# Designing a helical binder for a lactoylglutathione lyase family protein

The target is a lactoylglutathione lyase family protein from Actinomycetes. Its binding site combines a loop rich in aromatic residues with neighboring strands that carry both nonpolar and charged side chains.

Target sequence: MCLVISTARGPSPGCLDGGPHPAVPAAREQRMVLQRLEVGLVSTDGGLAEFYAKVLELELLPPLAAGPGVVHRAQGAGNTIKVMVPGNAPEIAEPVWPFFAATGLRYLTVHTSDLDGVITRATALGGRVKHGPISLSPSVRMAVLLDPDGNVLEVVAQTP

Starting minibinder, 89 residues long: MEEIRRRIKFLQTAFNTLYPIERKIQKYYNYLRRKRKALGKAAKSDPKINRTIAILAPILDKLFPILYTIMKLIEFLSAKLQALEAAAQ

Backbone model:
């Protein structure tokens, strides 16, 4: 099935009705401990945020000053990918392969309705296909991509 | 459900056989890469390091897709089995 590390909540389905309803009291706000999850990457190049914004069709927000550097954000569908670009060039890590052979935050998994489009845009924008596409079932396809910094991105598509 | 359990067992055995081999090759490859980096210009005068790296890299490149696909099939089938077991309650 799909690999889901975390789920971002989409738009609230039919949030408060807005009109009074005699049989239904005002909706009680449902509180979950988790309100939103963001993923942070550190890079020498703010263009990494543009990569994710274009590949995943997210909104690129205005950059934020953040102490020693600038934070770029690509946001959409309840998700945020943040790319911090420190003023002093960070040390460039050499990733361990295979990525599951070392502990840490090692990969992102994204779910999409358009696997081929994600692959096409990623390869046009400096990413690479590391493996796939492969079929896990008649209705589930996926690929392993690398972003321009070499971070691992699993992309999963499920047809209805 | 018995078919799914048998497939998982087969895939797990395959993974357990291949992964230690990949680990040994990857560790030696990483060692050679570090040794080459430490030698700098002197590495040009020791072509054995470069030849061995060139032999090992394609092997590792083929092992990753095999191991990854086995891993993902096990995960997919395990999730399917878990859902079927929950539905049988």
């Amino acid at each position: 099935m799909c690999l889901v590390i975390s789920t971002a909540r989409g738009p609230s389905p039919g949030c408060l009705d807005g009109g009074p309803h005699p049989a239904v009291p005002a909706a009680r706000e449902q509180r979950m401990v988790l309100q939103r999850l963001e993923v942070g990457l550190v890079s020498t190049d703010g263009g990494l945020a543009e990569f994710y914004a274009k590949v995943l069709e997210l909104e690129l927000l205005p950059p934020l000053a953040a102490g020693p550097g600038v934070v770029h954000r690509a946001q959409g569908a309840g998700n945020t990918i943040k790319v911090m670009v420190p003023g002093n060039a960070p040390e460039i890590a050499e990733p361990v392969w295979p990525f599951f052979a070392a502990t840490g935050l090692r990969y992102l998994t994204v779910h999409t309705s358009d696997l081929d489009g994600v692959i096409t845009r990623a390869t046009a924008l400096g990413g690479r296909v590391k493996h796939g596409p492969i079929s896990l079932s008649p209705s589930v396809r996926m690929a392993v991509l690398l972003d321009p910094d070499g971070n691992v991105l699993e992309v999963v598509a499920q047809t209805p | 459900m018995e078919e799914i359990r048998r497939r998982i067992k087969f895939l797990q055995t395959a993974f357990n056989t291949l992964y230690p081999i990949e680990r040994k090759i990857q560790k030696y490859y990483n060692y050679l890469r570090r040794k080459r980096k430490a030698l700098g210009k002197a590495a040009k005068s020791d072509p054995k390091i470069n030849r061995t790296i060139a032999i090992l890299a394609p092997i590792l490149d083929k092992l990753f897709p095999i191991l990854y696909t086995i891993m993902k099939l096990i995960e997919f089938l395990s999730a399917k089995l878990q859902a079927l077991e929950a539905a049988a309650q």

All structures and outcomes here are computed predictions, untested by experiment.

Binder helix 1 lies along the target loop, meeting Glu94, Trp97, Pro98 and Phe100. Binder helix 3 spans that loop and the strands bearing target His131, Leu136, Met142 and Glu154. Substitutions are always in the binder, and residues numbered above 89 always belong to the target. Each design is made from, and compared with, the parent sequence, meaning the best so far.

## Helix 3 and the target strands

The first design combines Glu22Asp, Tyr68Phe and Glu75Val. Binder Glu22 rests on target Pro98, Tyr68 hydrogen-bonds to Glu154, and Glu75 has no steady partner. The combination is predicted to be deleterious. The shorter Asp22 hardly reaches Pro98, while Phe68 keeps most of the ring's packing but lacks the hydroxyl for Glu154. Either loss could contribute.

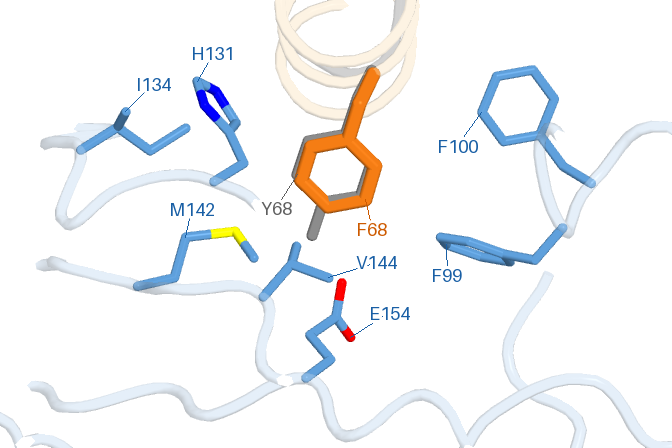
Tyr68Phe, with the old side chain gray, the new one orange, and target residues including Phe99, His131 and Glu154 blue. The close-ups each come from a single predicted structure, whose polar contacts are dashed; the description keeps to bonds found in a majority of the models.

Gln26Leu, Pro65Leu and Lys72Asn replace residues that touch target Trp97, His131 and Met142, respectively; Lys72 also forms a salt bridge with Glu154. The predicted effect is strongly deleterious, and the binder has no reliable placement. Asparagine is short and uncharged, so losing the salt bridge is one plausible cause.

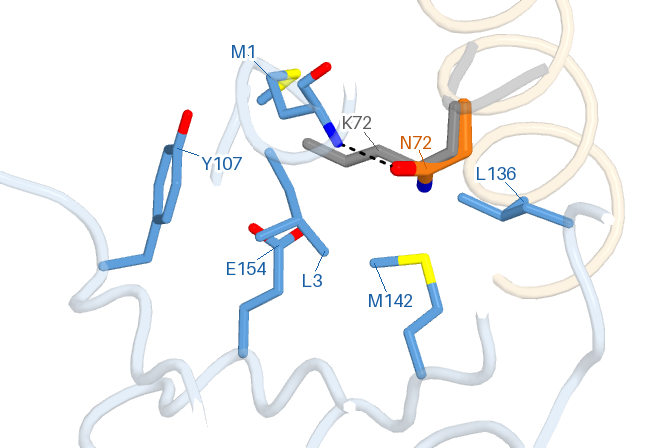
Lys72Asn with target Leu136, Met142 and Glu154.

Glu22Gln and Phe76Trp alter the contact with target Pro98 and the ring covering Leu136 and Ser137. This pair is predicted to be neutral and is not kept. Gln22 still meets Pro98, suggesting that this contact needs no charge. Trp76 retains only Ser137, but binder Lys72 picks up Leu136, perhaps compensating.

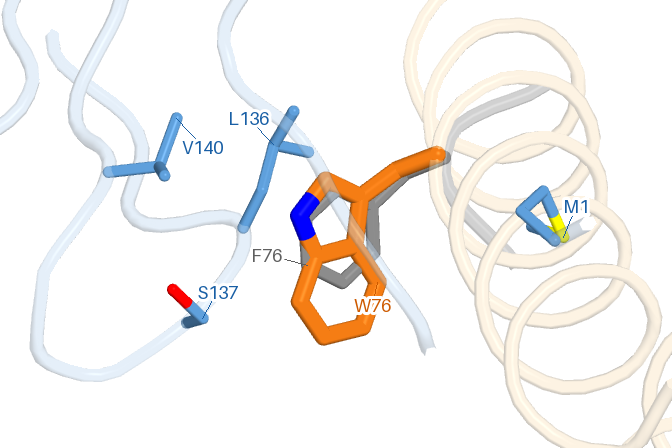
Phe76Trp with target Leu136, Ser137 and Val140.

The next design pairs Gln26Leu, at the contact with target Trp97, with Phe76Gln, over Leu136 and Ser137. It is predicted to be deleterious. Its binding geometry is uncertain, though a polar amide may cover Leu136 less well than a ring does.

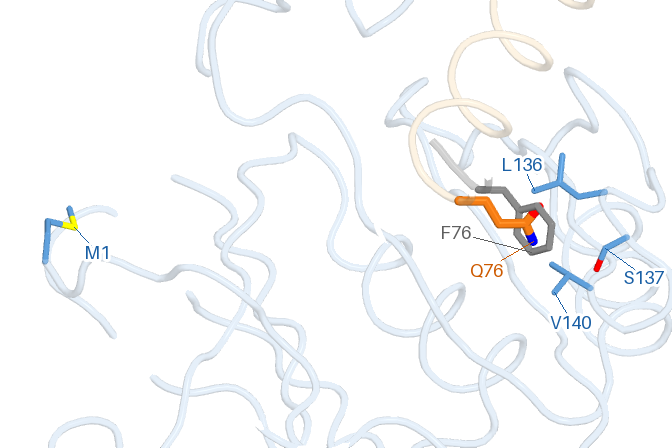
Phe76Gln with target Leu136, Ser137 and Val140.

Gln26His, Pro65Gly and Leu73Phe change residues lying against target Trp97, His131 and Leu136, respectively. Together they are predicted to be beneficial, and all three enter the parent sequence. The binder shifts: His26 grazes Phe100, the Gly65 backbone hydrogen-bonds to His131, and Phe73 covers Leu136. Binder Tyr29 and Arg33 now reach Pro98 and Leu67 reaches Phe100, while Tyr19 and Glu22 lose their loop contacts. Removing proline may relax helix 3, and phenylalanine offers more nonpolar surface, but the contributions cannot be separated.

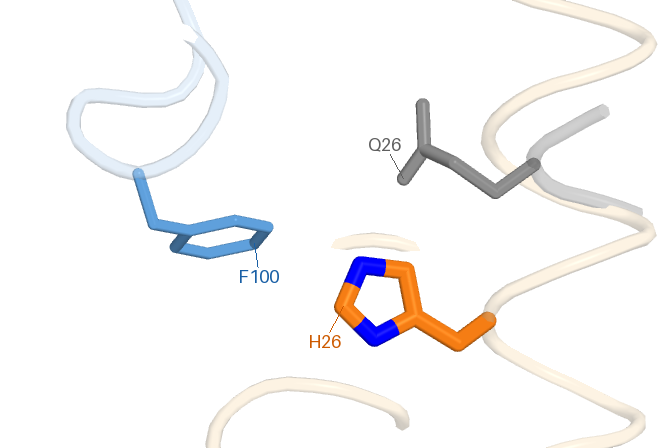
Gln26His with target Phe100, the old binder overlaid on the new pose.

Tyr68Ser, Lys72Arg and Phe73Leu change both binder partners of target Glu154 and the ring on Leu136. The set is predicted to be strongly deleterious, with no dependable binding mode. Leucine served at position 73 in the starting design, so suspicion falls on losing the broad tyrosine ring or reshaping the salt bridge.

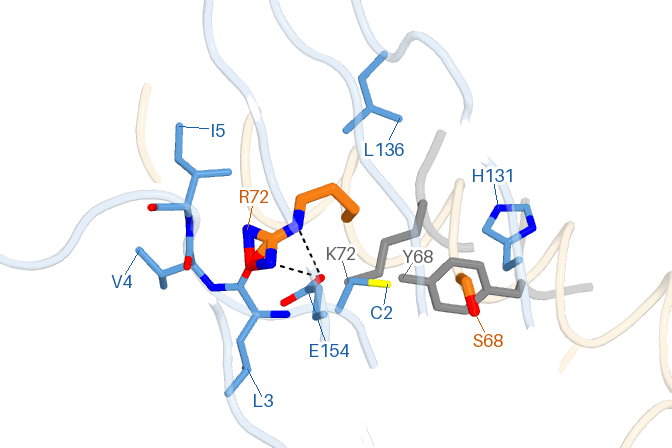
Lys72Arg and Tyr68Ser with target His131, Leu136 and Glu154.

## Between the target loop and His131

Arg33Lys and Phe64Met replace an arginine on target Pro98 and a ring spanning Trp97 through Phe100. This design is predicted to be deleterious. Lys33 only brushes Ala101, and Met64 misses Phe99. A flexible chain may fit this aromatic loop less well than a flat ring.

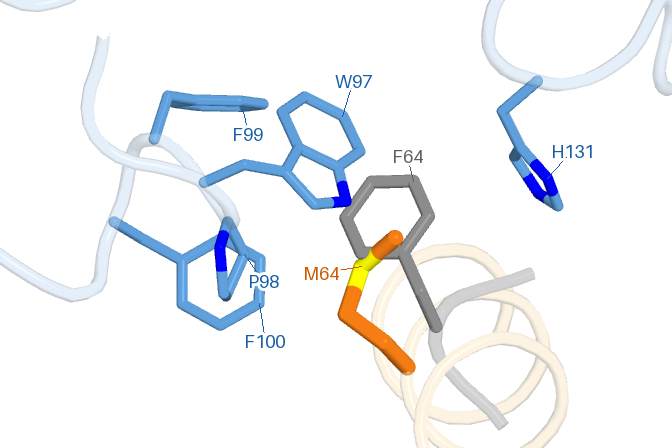
Phe64Met with target Trp97, Pro98, Phe99 and Phe100.

Next come Leu67Asp, Thr69Ile and Lys72Arg. Binder Leu67 touches target Phe100, Thr69 hydrogen-bonds to His131, and Lys72 pairs with Glu154. The prediction is strongly deleterious, and no trustworthy arrangement emerges. Possible causes include a charge beside Phe100, the loss of the threonine hydroxyl, and arginine's bulkier tip.

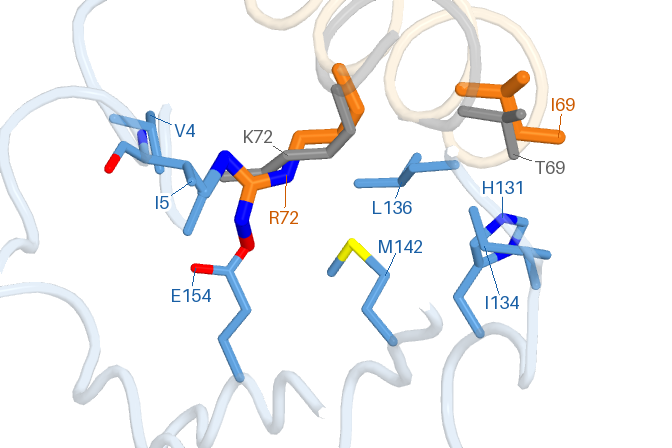
Lys72Arg and Thr69Ile with target His131, Ile134 and Glu154.

Pro47Ala changes a residue with no steady target contact, and Thr69Asp changes one touching target His131 and Ile134. The pair is predicted to be strongly beneficial, and both join the parent sequence. Asp69 keeps the hydrogen bond and the Ile134 contact, and now also lies against His131. The binder shifts again: Tyr19 and Glu22 regain the loop, and Arg23 bonds to the Trp97 backbone, while Tyr29 and Arg33 leave Pro98 and Gly65 loses its bond. A carboxylate may suit histidine better, although alanine could also help by steadying helix 3.

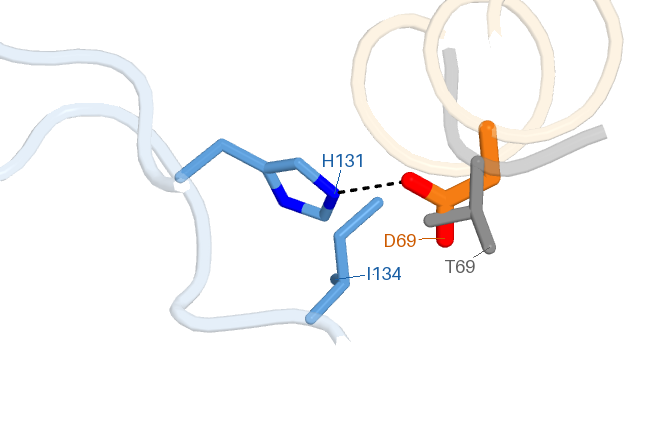
Thr69Asp with target His131 and Ile134.

## The aromatic contacts

Tyr19Ala and Tyr68Leu remove one ring from target Phe100 and another from Phe99, His131, Val144 and Glu154. Their effect is predicted to be strongly deleterious. Ala19 makes no lasting contact, and Leu68 keeps its neighbors except Glu154. Both lost loop coverage and the missing hydrogen bond may matter.

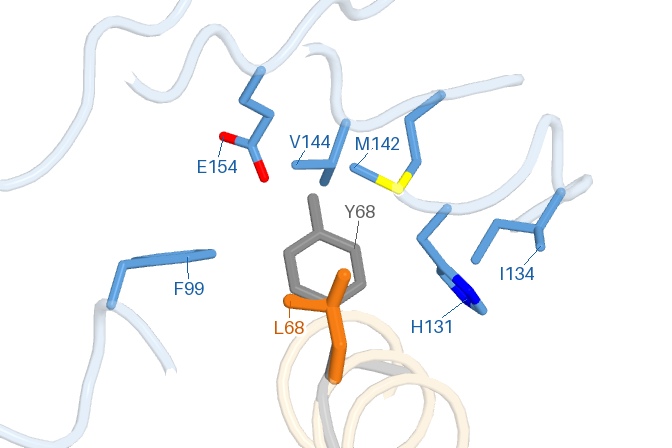
Tyr68Leu with target Phe99, His131, Val144 and Glu154.

Tyr19Trp, Glu22Ala and Arg23Lys alter helix 1 where it meets target Phe100, Pro98 and the Trp97 backbone, respectively. They are predicted to be strongly deleterious. Trp19 reaches Phe100 and Ala101, but Ala22 and Lys23 disengage, and binder Phe64 loses Trp97 and Phe99. Positive charge alone apparently cannot reproduce arginine's reach and hydrogen bonding.

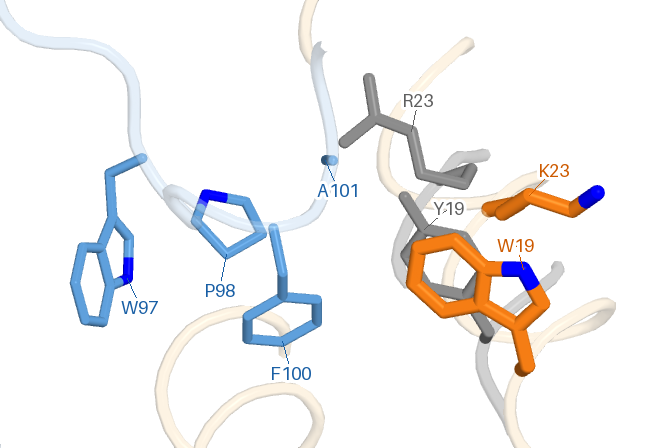
Tyr19Trp and Arg23Lys with target Trp97, Phe100 and Ala101.

Arg23Gly, Phe64Leu and Leu67Tyr change the partner of the target Trp97 backbone, the ring bridging loop and strand, and a light contact with Phe100. A strongly deleterious effect is predicted. The binder's position is too uncertain for contacts to explain it, though glycine cannot replace arginine's side-chain bond and may loosen helix 1.

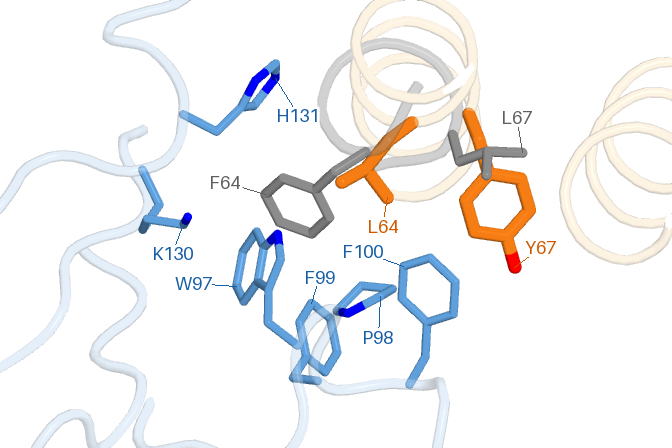
Phe64Leu and Leu67Tyr with target Trp97 through Phe100, Lys130 and His131.

Tyr19Lys, Arg33Asn and Phe64Trp replace a ring on target Phe100, a salt bridge to Glu94, and the bridging phenylalanine. This combination is predicted to be strongly deleterious. Lys19 has no steady partner, Asn33 skims Trp97 and Pro98, and Trp64 holds the loop and His131 but not Lys130. The binder moves, and Arg23 and His26 lose their bonds to the Trp97 backbone, perhaps because the larger ring displaces it or helix 1 has fewer anchors.

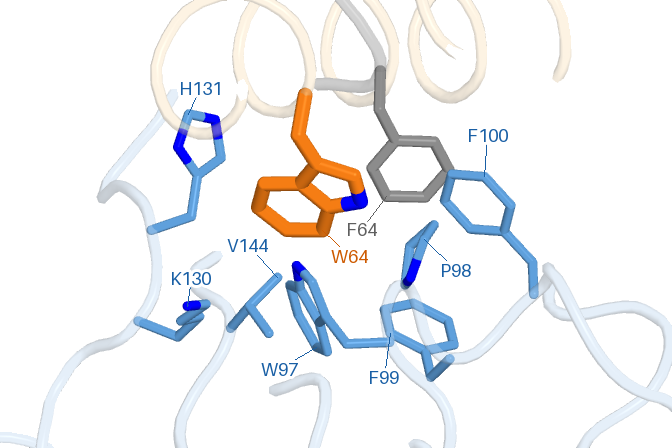
Phe64Trp with target Trp97 through Phe100 and His131, the old binder overlaid on the new pose.

## Polar contacts and their neighbors

Glu22Gln, Arg33Glu and Tyr68Phe alter the partners of target Pro98, Glu94 and Glu154, respectively. The result is predicted to be strongly deleterious. Gln22 keeps Pro98, Glu33 loses the salt bridge, and Phe68 packs broadly without a hydrogen bond. Since Glu22Gln was tolerated earlier, the likelier causes are repulsion from Glu94 and the missing hydroxyl.

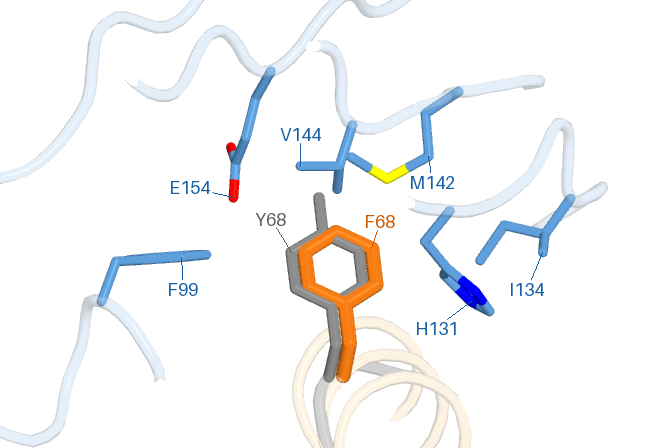
Tyr68Phe with target Phe99, His131, Met142 and Glu154.

Phe64Met, Asp69Glu and Met71Leu change the bridging ring, the hydrogen bond partner of target His131, and a contact with Phe100. These substitutions are predicted to be strongly deleterious. Glu69 and Leu71 preserve their partners, whereas Met64 keeps only Trp97 and Pro98. That points toward position 64, without clearing the other two.

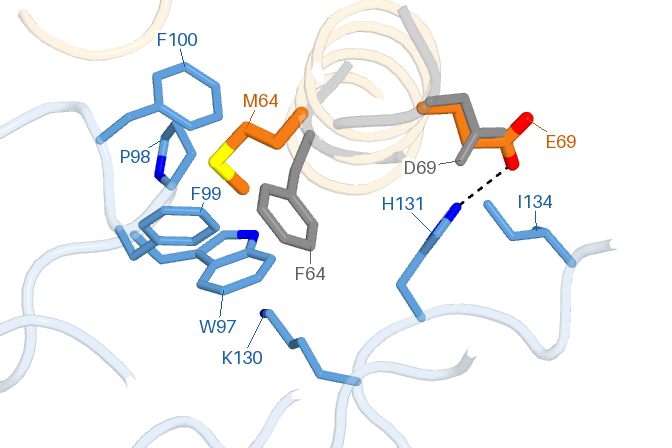
Phe64Met and Asp69Glu with target Trp97, Pro98, His131 and Ile134.

His26Val, Phe64Ser and Asp69Ala replace the bridging ring and the side chains bonded to the target Trp97 backbone and His131. The design is predicted to be deleterious. Val26 and Ser64 settle on Pro98, and Ala69 scarcely meets Ile134. As the binder repositions, its Asn30 bonds to the Trp97 backbone, which may soften the cost of such drastic changes.

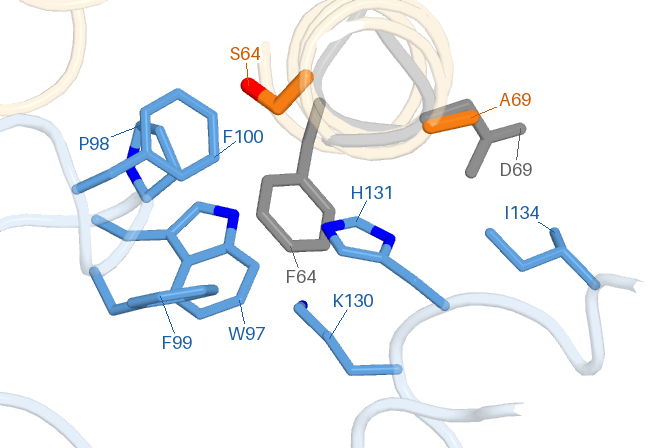
Phe64Ser and Asp69Ala with target Pro98, His131 and Ile134.

Phe15Val, Arg33Tyr and Leu67Phe change a ring on target Phe100, the salt bridge to Glu94, and a glancing contact with Phe100. Their predicted effect is deleterious. In a shifted pose, Tyr33 meets Pro98 and Ala101 and Phe67 covers Phe100, but Val15 disengages and binder Tyr19, Glu22 and Arg23 lose loop contacts. The new packing seems not to repay those losses.

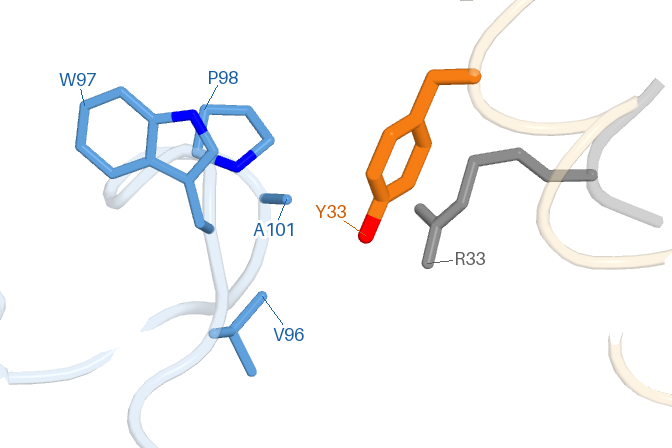
Arg33Tyr with target Pro98 and Ala101, the old binder overlaid on the new pose.

## The whole interface

The best design carries Gln26His, Pro47Ala, Pro65Gly, Thr69Asp and Leu73Phe. Together these are predicted to be strongly beneficial relative to the start, and the interface is modelled with confidence.

Final sequence: MEEIRRRIKFLQTAFNTLYPIERKIHKYYNYLRRKRKALGKAAKSDAKINRTIAILAPILDKLFGILYDIMKFIEFLSAKLQALEAAAQ

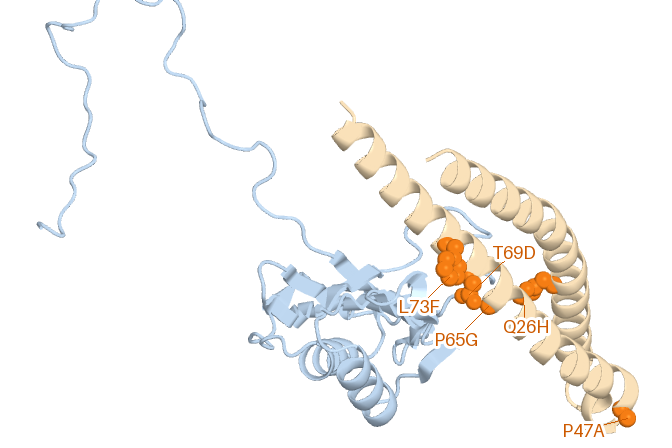
The final complex, with the target pale blue, the binder pale orange, and side chains that differ from the start as orange spheres.

Because substitutions came in groups, preferences at single positions are inferences. On binder helix 3, the predictions favor phenylalanine at 64 to span the target loop and strand, aspartate at 69 for His131, and tyrosine at 68 with lysine at 72 to engage Glu154. Around this center, binder Asp61 pairs with target Lys130, Met71 meets Phe100, and Phe73 and Phe76 cover Leu136.

On helix 1, they favor rings at 15 and 19 against target Phe100, hydrogen bond donors Arg23 and His26 for the Trp97 backbone, and arginine at 33 opposite Glu94. Glutamine at 22 and tryptophan at 76 appear tolerated. The predictions argue against restoring the helix 3 prolines, replacing Phe64 with a smaller or larger residue, putting charge beside target Phe100, or trading the polar bonds to Glu154, His131 and Glu94 for nonpolar packing alone.